# Fitting a nanobody to a SufE family protein

This site poses a mixed chemical problem: aromatic and aliphatic side chains lie among acidic and basic ones, so a binder must cover greasy surface without stranding charges away from water. The target is a SufE family protein from an unclassified Hoeflea, and the binder is a nanobody. All structures and binding effects described here come from a predictive model, not from experiments.

Target sequence: MSKLQTIIDDFEYLDDWEDRYRYLIEIGKALPEMPKSEQIDENKVKGCASQVWLVAETKPGDPGDPVMIYRGDSDAHIVRGLVAIVLAATSGEKASAVENLDETALMSRLGLGEHLSTQRANGLRSMVMRIKAHAAAARAAA

Starting nanobody: DVQLQASGGGSVQAGGSLRLSCVASQNLPDDTLLGWYRQVPGSQRERVALITDDVTKYAGSVEGRFTISRDNAKNSIYLQMNNLKPEDSAVYYCRALNLHEYWGQGTQVTVSS

Computed backbone of the complex, before any changes:
Amino acid sequence: MSKLQTIIDDFEYLDDWEDRYRYLIEIGKALPEMPKSEQIDENKVKGCASQVWLVAETKPGDPGDPVMIYRGDSDAHIVRGLVAIVLAATSGEKASAVENLDETALMSRLGLGEHLSTQRANGLRSMVMRIKAHAAAARAAA
Amino acid sequence: DVQLQASGGGSVQAGGSLRLSCVASQNLPDDTLLGWYRQVPGSQRERVALITDDVTKYAGSVEGRFTISRDNAKNSIYLQMNNLKPEDSAVYYCRALNLHEYWGQGTQVTVSS
Repeated sequence: MSKLQTIIDDFEYLDDWEDRYRYLIEIGKALPEMPKSEQIDENKVKGCASQVWLVAETKPGDPGDPVMIYRGDSDAHIVRGLVAIVLAATSGEKASAVENLDETALMSRLGLGEHLSTQRANGLRSMVMRIKAHAAAARAAA
Repeated sequence: DVQLQASGGGSVQAGGSLRLSCVASQNLPDDTLLGWYRQVPGSQRERVALITDDVTKYAGSVEGRFTISRDNAKNSIYLQMNNLKPEDSAVYYCRALNLHEYWGQGTQVTVSS
């Protein structure tokens, strides 16, 4: 079972708004901390109210379609949870699959609209846009 | 460590209003889940209202009558209670949840017929 599928299953099992919010905090708590040396402006995601950092690497994959490896962090507890979800959906995937991620469908399936302010939802979309840009660049360089 | 101080309880006639206050000893991040809960002796504590950022949730029994709000400048959370009913009588507790969980000491609300 994929990390993303585990998160989806847990959200579906938790039928209470507060329990889902607490779960977001808990999965964010488990997100590995990014070294301070990587919490720099070059890695910062624009368009987020909180500070969000993303680092992208590639591993060999199919010709012209490398595997993307992402790490991320944030200074807000809920946003760390959102980063964890986005990484579960994208890290370890082929660059082409990352580019085709339907983040609106993911948010809808998890019911995140009821837990997030407009500001947080826009921030999540900005993170996904950055991740897709990394994937597109990786494919171009391959 | 964060300490929460609840106040504003008292006795009121049915149909009346009260405003509960909860003051945090230090600033709480905007994504802290803040809430009011209530407990009648011998029962489990029940959720009344929650707020995080500007997203709010209410128990069905209080929706339309109670309003939770937050004043970040004063490190305070409020519960405006209108059209109070005898079944609203309880000890009301405020709560803050982020990586840690903090509870206020409670404030008694008594609504008489």

Numbering is sequential along each chain and follows no antibody scheme. Each candidate is made from, and compared with, the parent sequence, meaning the best design so far.

## The three CDR loops

Problem: Binder T52 in CDR2 lies against target Y21 and hydrogen-bonds to it. What is the predicted effect of T52Q on binding?

Solution: Decline. The drop is large, and the model finds no reliable pose. The longer amide may fit poorly among these particular neighbours.

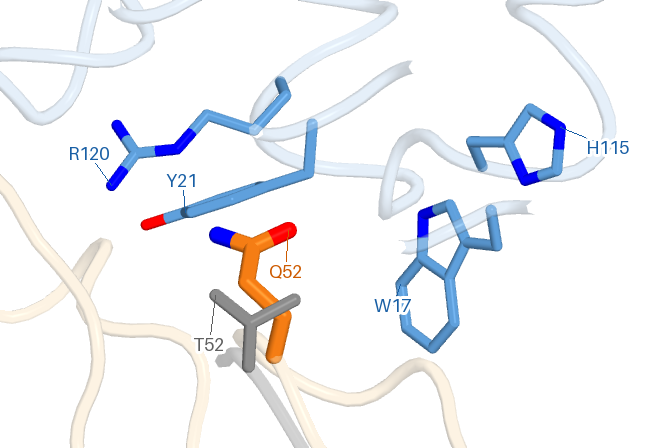
T52Q near target W17, Y21, H115 and R120, with the old side chain gray, the new one orange and target residues blue. Throughout, dashed lines are the polar contacts of just the one model drawn; some don't hold up in repeat predictions, and the text doesn't count them.

Problem: Binder K57 in CDR2 touches target W17 and forms a salt bridge with E114, while binder L99 in CDR3 contacts target K29 and H77. Would a K57A/L99A candidate be preferred?

Solution: No, the parent sequence is predicted to bind far better, and the candidate's placement is uncertain. Alanine probably cannot reach those partners, though the two mutations' effects cannot be separated.

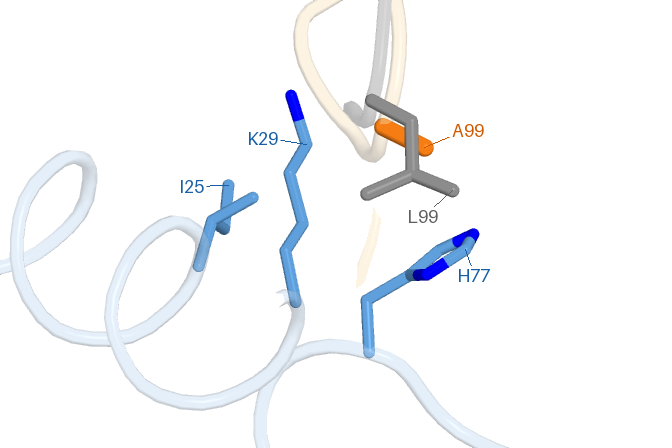
L99A beside target I25, K29 and H77.

Problem: In CDR3, L99 rests on target K29 and H77, and binder E101 grazes target R22. Good or bad for binding: L99V with E101D?

Solution: Bad, by prediction. V99 keeps both partners, while D101 has no lasting contact. Shorter side chains may loosen this edge of the interface.

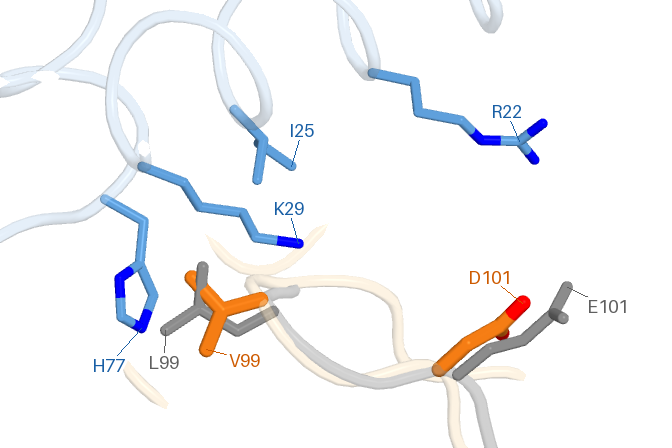
L99V and E101D with target R22, I25, K29 and H77.

Problem: Binder D31 in CDR1 lies against target H77 and I78, hydrogen-bonds to their backbone, and bonds to target Y21 through its own backbone. Binder V55 in CDR2 touches target S117. Does D31L with V55P leave affinity intact?

Solution: No, predicted affinity drops sharply, and no dependable pose emerges. Leucine's side chain cannot hydrogen-bond and proline may distort CDR2, so either could be responsible.

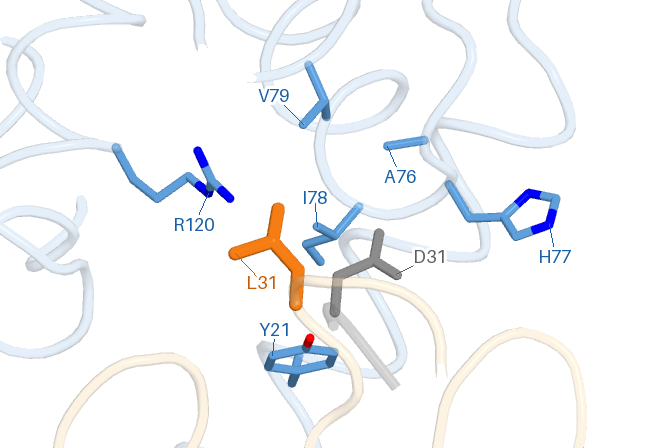
D31L among target Y21, A76, H77 and I78.

Problem: Binder L33 in CDR1 nestles against target W17, E18 and Y21. Which word describes the modelled effect of L33M on binding?

Solution: Decline, and a steep one. The complex is too uncertain for contacts to explain why so mild a substitution fails in this background.

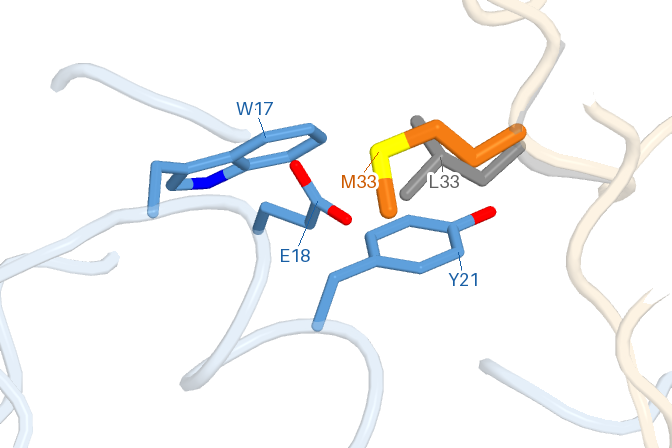
L33M against target W17, E18 and Y21.

## The patch around target H77

Problem: Binder D31 engages target Y21, H77 and I78, while N98 in CDR3 only brushes target I25 and H77. Would D31E with N98L be preferred over the parent sequence?

Solution: Yes, it is predicted to bind better, and both mutations carry forward. E31 keeps the aspartate's contacts and adds target A76, while L98 settles against target I25 and H77. Longer reach and added hydrophobic contact could both help, but neither is tested alone.

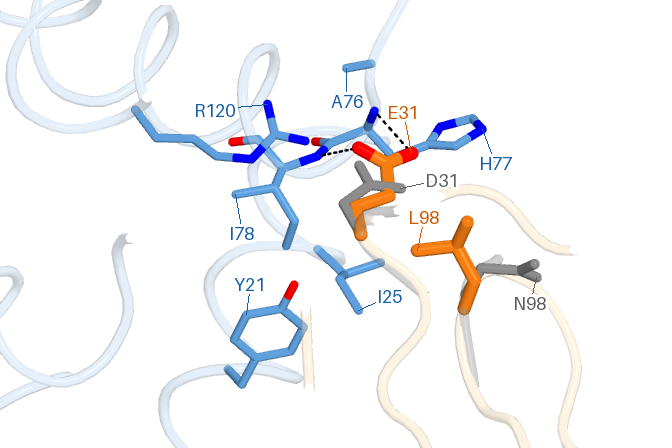
D31E and N98L with target Y21, I25, A76, H77 and I78.

Problem: Binder L98 now covers target I25 and H77. Is L98Y good or bad for binding?

Solution: Bad, by a wide predicted margin, with no trustworthy pose. The rigid aromatic ring may be too bulky for a spot that accommodates leucine.

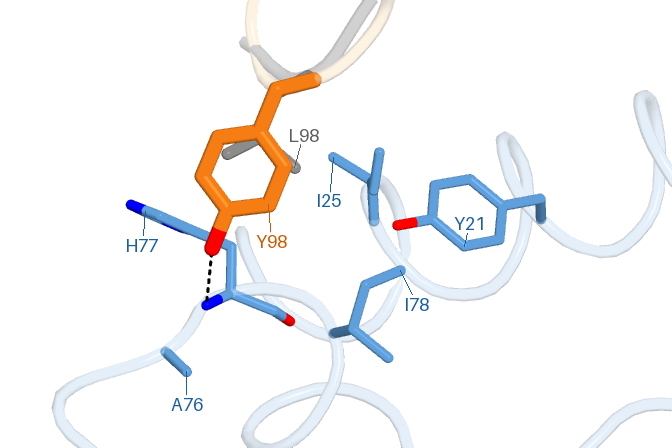
L98Y near target Y21, I25 and H77.

## CDR2 and the surface around target Y21

Problem: Binder T32 in CDR1 has no stable target contact. Binder T52 now touches target W17 and Y21, hydrogen-bonding to the latter. Does affinity survive T32S with T52Q?

Solution: No, computed affinity drops. S32 skims target Y21, and Q52 touches both rings but loses the hydrogen bond. Binder L33 gains a backbone hydrogen bond to target Y21, D53 a hydrogen bond to target S117, and V55 contact with target W17, apparently without compensating.

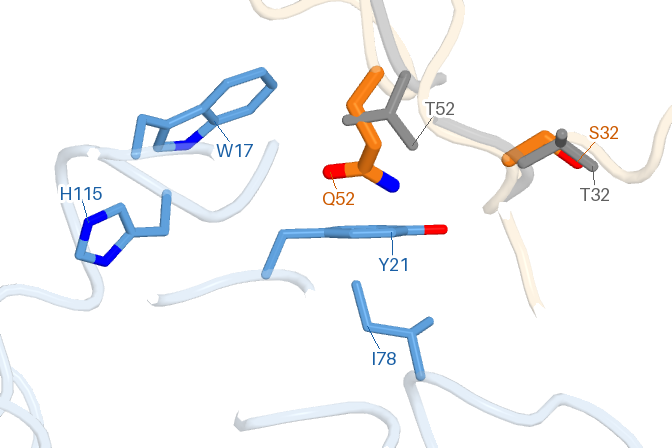
T52Q and T32S with target W17, Y21, I78 and H115.

Problem: Binder T52 has those same contacts with target W17 and Y21. What does T52Q alone do to predicted binding in this parent sequence?

Solution: Decline. The same hydrogen bond disappears and the same three contacts appear elsewhere, so T32S is not needed for the loss. With these neighbours, compact threonine seems to suit Y21 better.

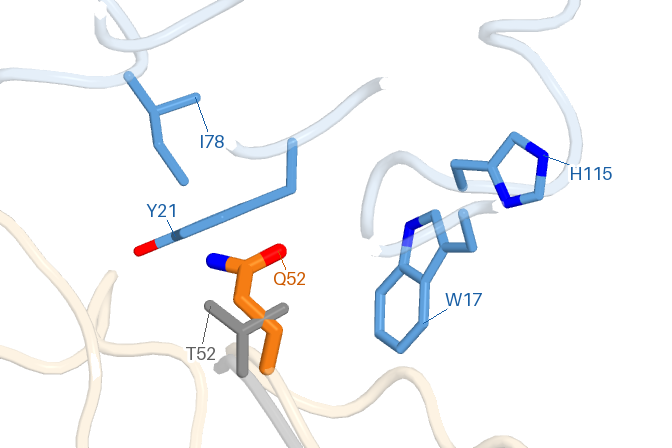
T52Q with target W17, Y21, I78 and H115.

Problem: Binder V55 contacts target S117, and binder L98 contacts target I25 and H77. Would V55A with L98M be the better choice for engaging the target?

Solution: No, the parent sequence is expected to bind far better, and the candidate has no well-defined pose. Lost bulk at 55 or added flexibility at 98 might be the cause.

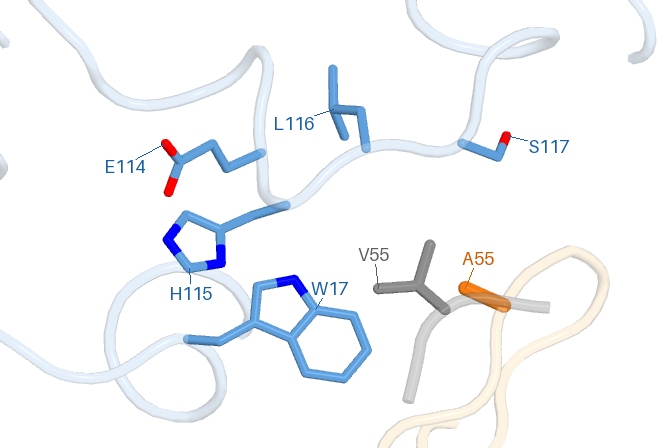
V55A near target W17, E114, H115 and S117.

Problem: Binder T52 meets target W17 and Y21, and L97 in CDR3 leans on target R22. Good or bad for binding: T52Q with L97A?

Solution: Bad, in the model. Q52 again touches both rings without the hydrogen bond. Binder A97 and L33 gain backbone hydrogen bonds to target Y21, but position 97 loses R22. The losses plausibly outweigh the gains.

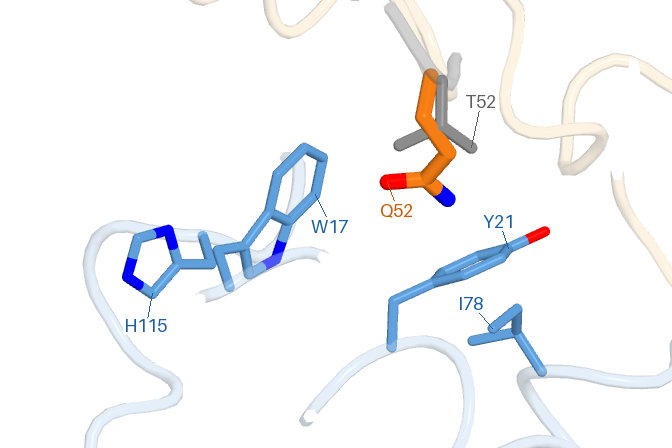
T52Q beside target W17, Y21, I78 and H115.

Problem: In CDR2, D53 touches target S117 and forms a salt bridge with target R120, while binder D54 hardly reaches S117. Does D53Y with D54S preserve affinity?

Solution: No, modelled affinity falls. Y53 lies against R120 without the salt bridge or the S117 contact, and S54 stays marginal. Removing two negative charges near an arginine is a likely cost.

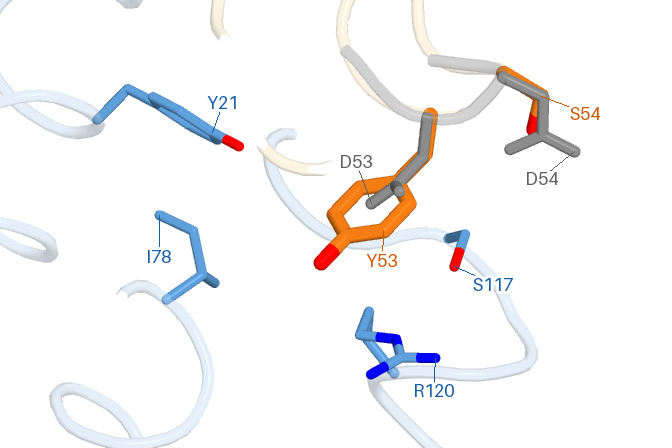
D53Y and D54S with target Y21, I78, S117 and R120.

Problem: Binder L33 contacts target W17, E18 and Y21, and binder T52 shares both rings, hydrogen-bonding to Y21. Which word sums up the predicted effect of L33M with T52Q?

Solution: Improvement. Both mutations enter the parent sequence. M33 keeps leucine's partners and adds a backbone hydrogen bond to Y21, while Q52 touches only Y21. Binder D53 now also packs against target R120, K57 hydrogen-bonds to the backbone of target E114, and L97's backbone bonds to Y21. Binder L50 loses its contact with target W17.

T52Q alone is unfavourable in the same background, so flexible methionine may let glutamine fit around the tyrosine. L33M alone fails in the starting sequence, which suggests mutual dependence, although that background also differs at 31 and 98.

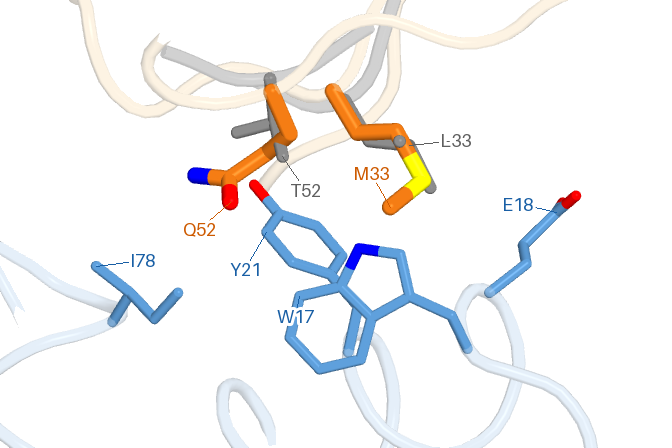
L33M and T52Q with target W17, E18, Y21 and I78.

## The flanks at target E18 and H77

Problem: Binder L50 in CDR2 now makes only glancing contact with target E18. Would L50T be preferred over the parent sequence?

Solution: Yes, it is computed to bind better, and the mutation is kept. T50 has no persistent target contact. Binder K57 gains contact with target H115 and loses its bond to the E114 backbone, while binder E31 stops packing against target I78. These shifts do not clearly explain the gain; a smaller, more polar residue may simply suit a spot where leucine does little.

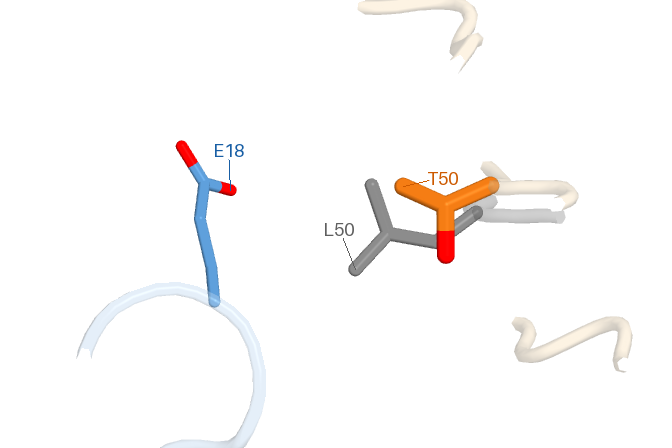
L50T near target E18.

Problem: Binder E31 touches target A76 and H77 and hydrogen-bonds to target Y21 and the backbone of H77 and I78. Binder L98 rests on target I25 and H77. Good or bad for binding: E31R with L98A?

Solution: Bad, with a large predicted loss and no credible pose. Arginine cannot replace a carboxylate as a hydrogen-bond acceptor, and alanine offers little hydrophobic surface, so both may contribute.

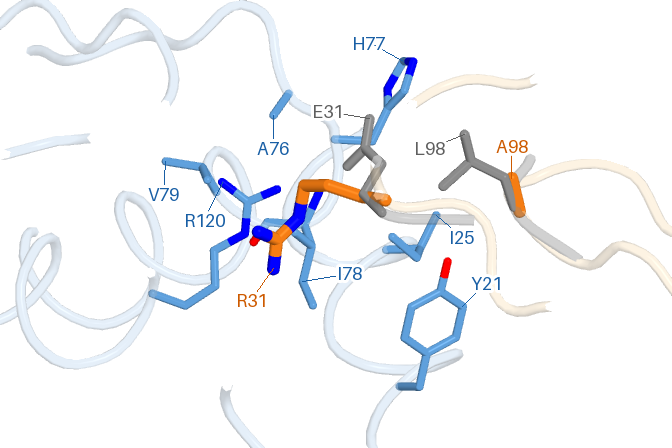
E31R and L98A laid onto the parent's pose, with target Y21, I25, A76, H77 and I78.

## What this target wants

The best design carries D31E, L33M, L50T, T52Q and N98L. Its interface is modelled with confidence, and it is predicted to bind far better than the start.

Final sequence: DVQLQASGGGSVQAGGSLRLSCVASQNLPDETMLGWYRQVPGSQRERVATIQDDVTKYAGSVEGRFTISRDNAKNSIYLQMNNLKPEDSAVYYCRALLLHEYWGQGTQVTVSS

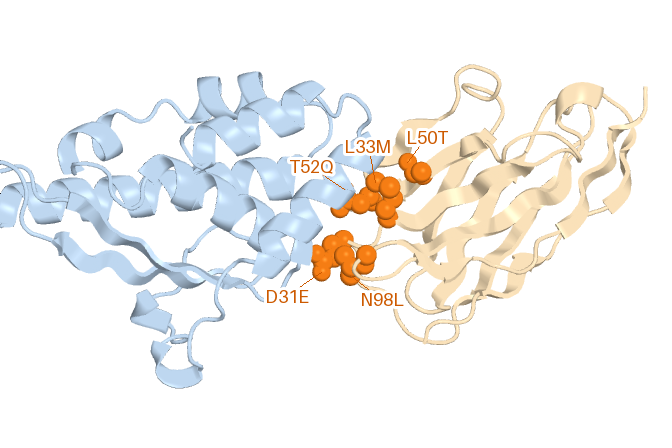
The final complex, with the target pale blue, the binder pale orange and side chains that differ from the start as orange spheres.

At the centre, the predictions favour surrounding target Y21. Binder M33 and Q52 work there as a pair, and positions 31, 33 and 97 supply backbone hydrogen bonds. Around target H77, they favour glutamate at 31 to meet the target's backbone, with leucines at 98 and 99 covering target I25, K29 and H77.

The favoured design also keeps its complementary charges: binder R47 with target D16 and E18, R95 with target E18, D53 with target R120, and E101 with target R22. Binder Y37 hydrogen-bonds to target E18, V55 covers target S117, and K57 lies along target W17 and H115. At position 50, threonine is preferred to leucine.

The predictions argue against tyrosine at 98 and against introducing M33 or Q52 without the other. On the weaker evidence of paired mutations, they also discourage removing the acids at 31 and 53 or trimming the contacting side chains at 55, 57 and 97 to 99.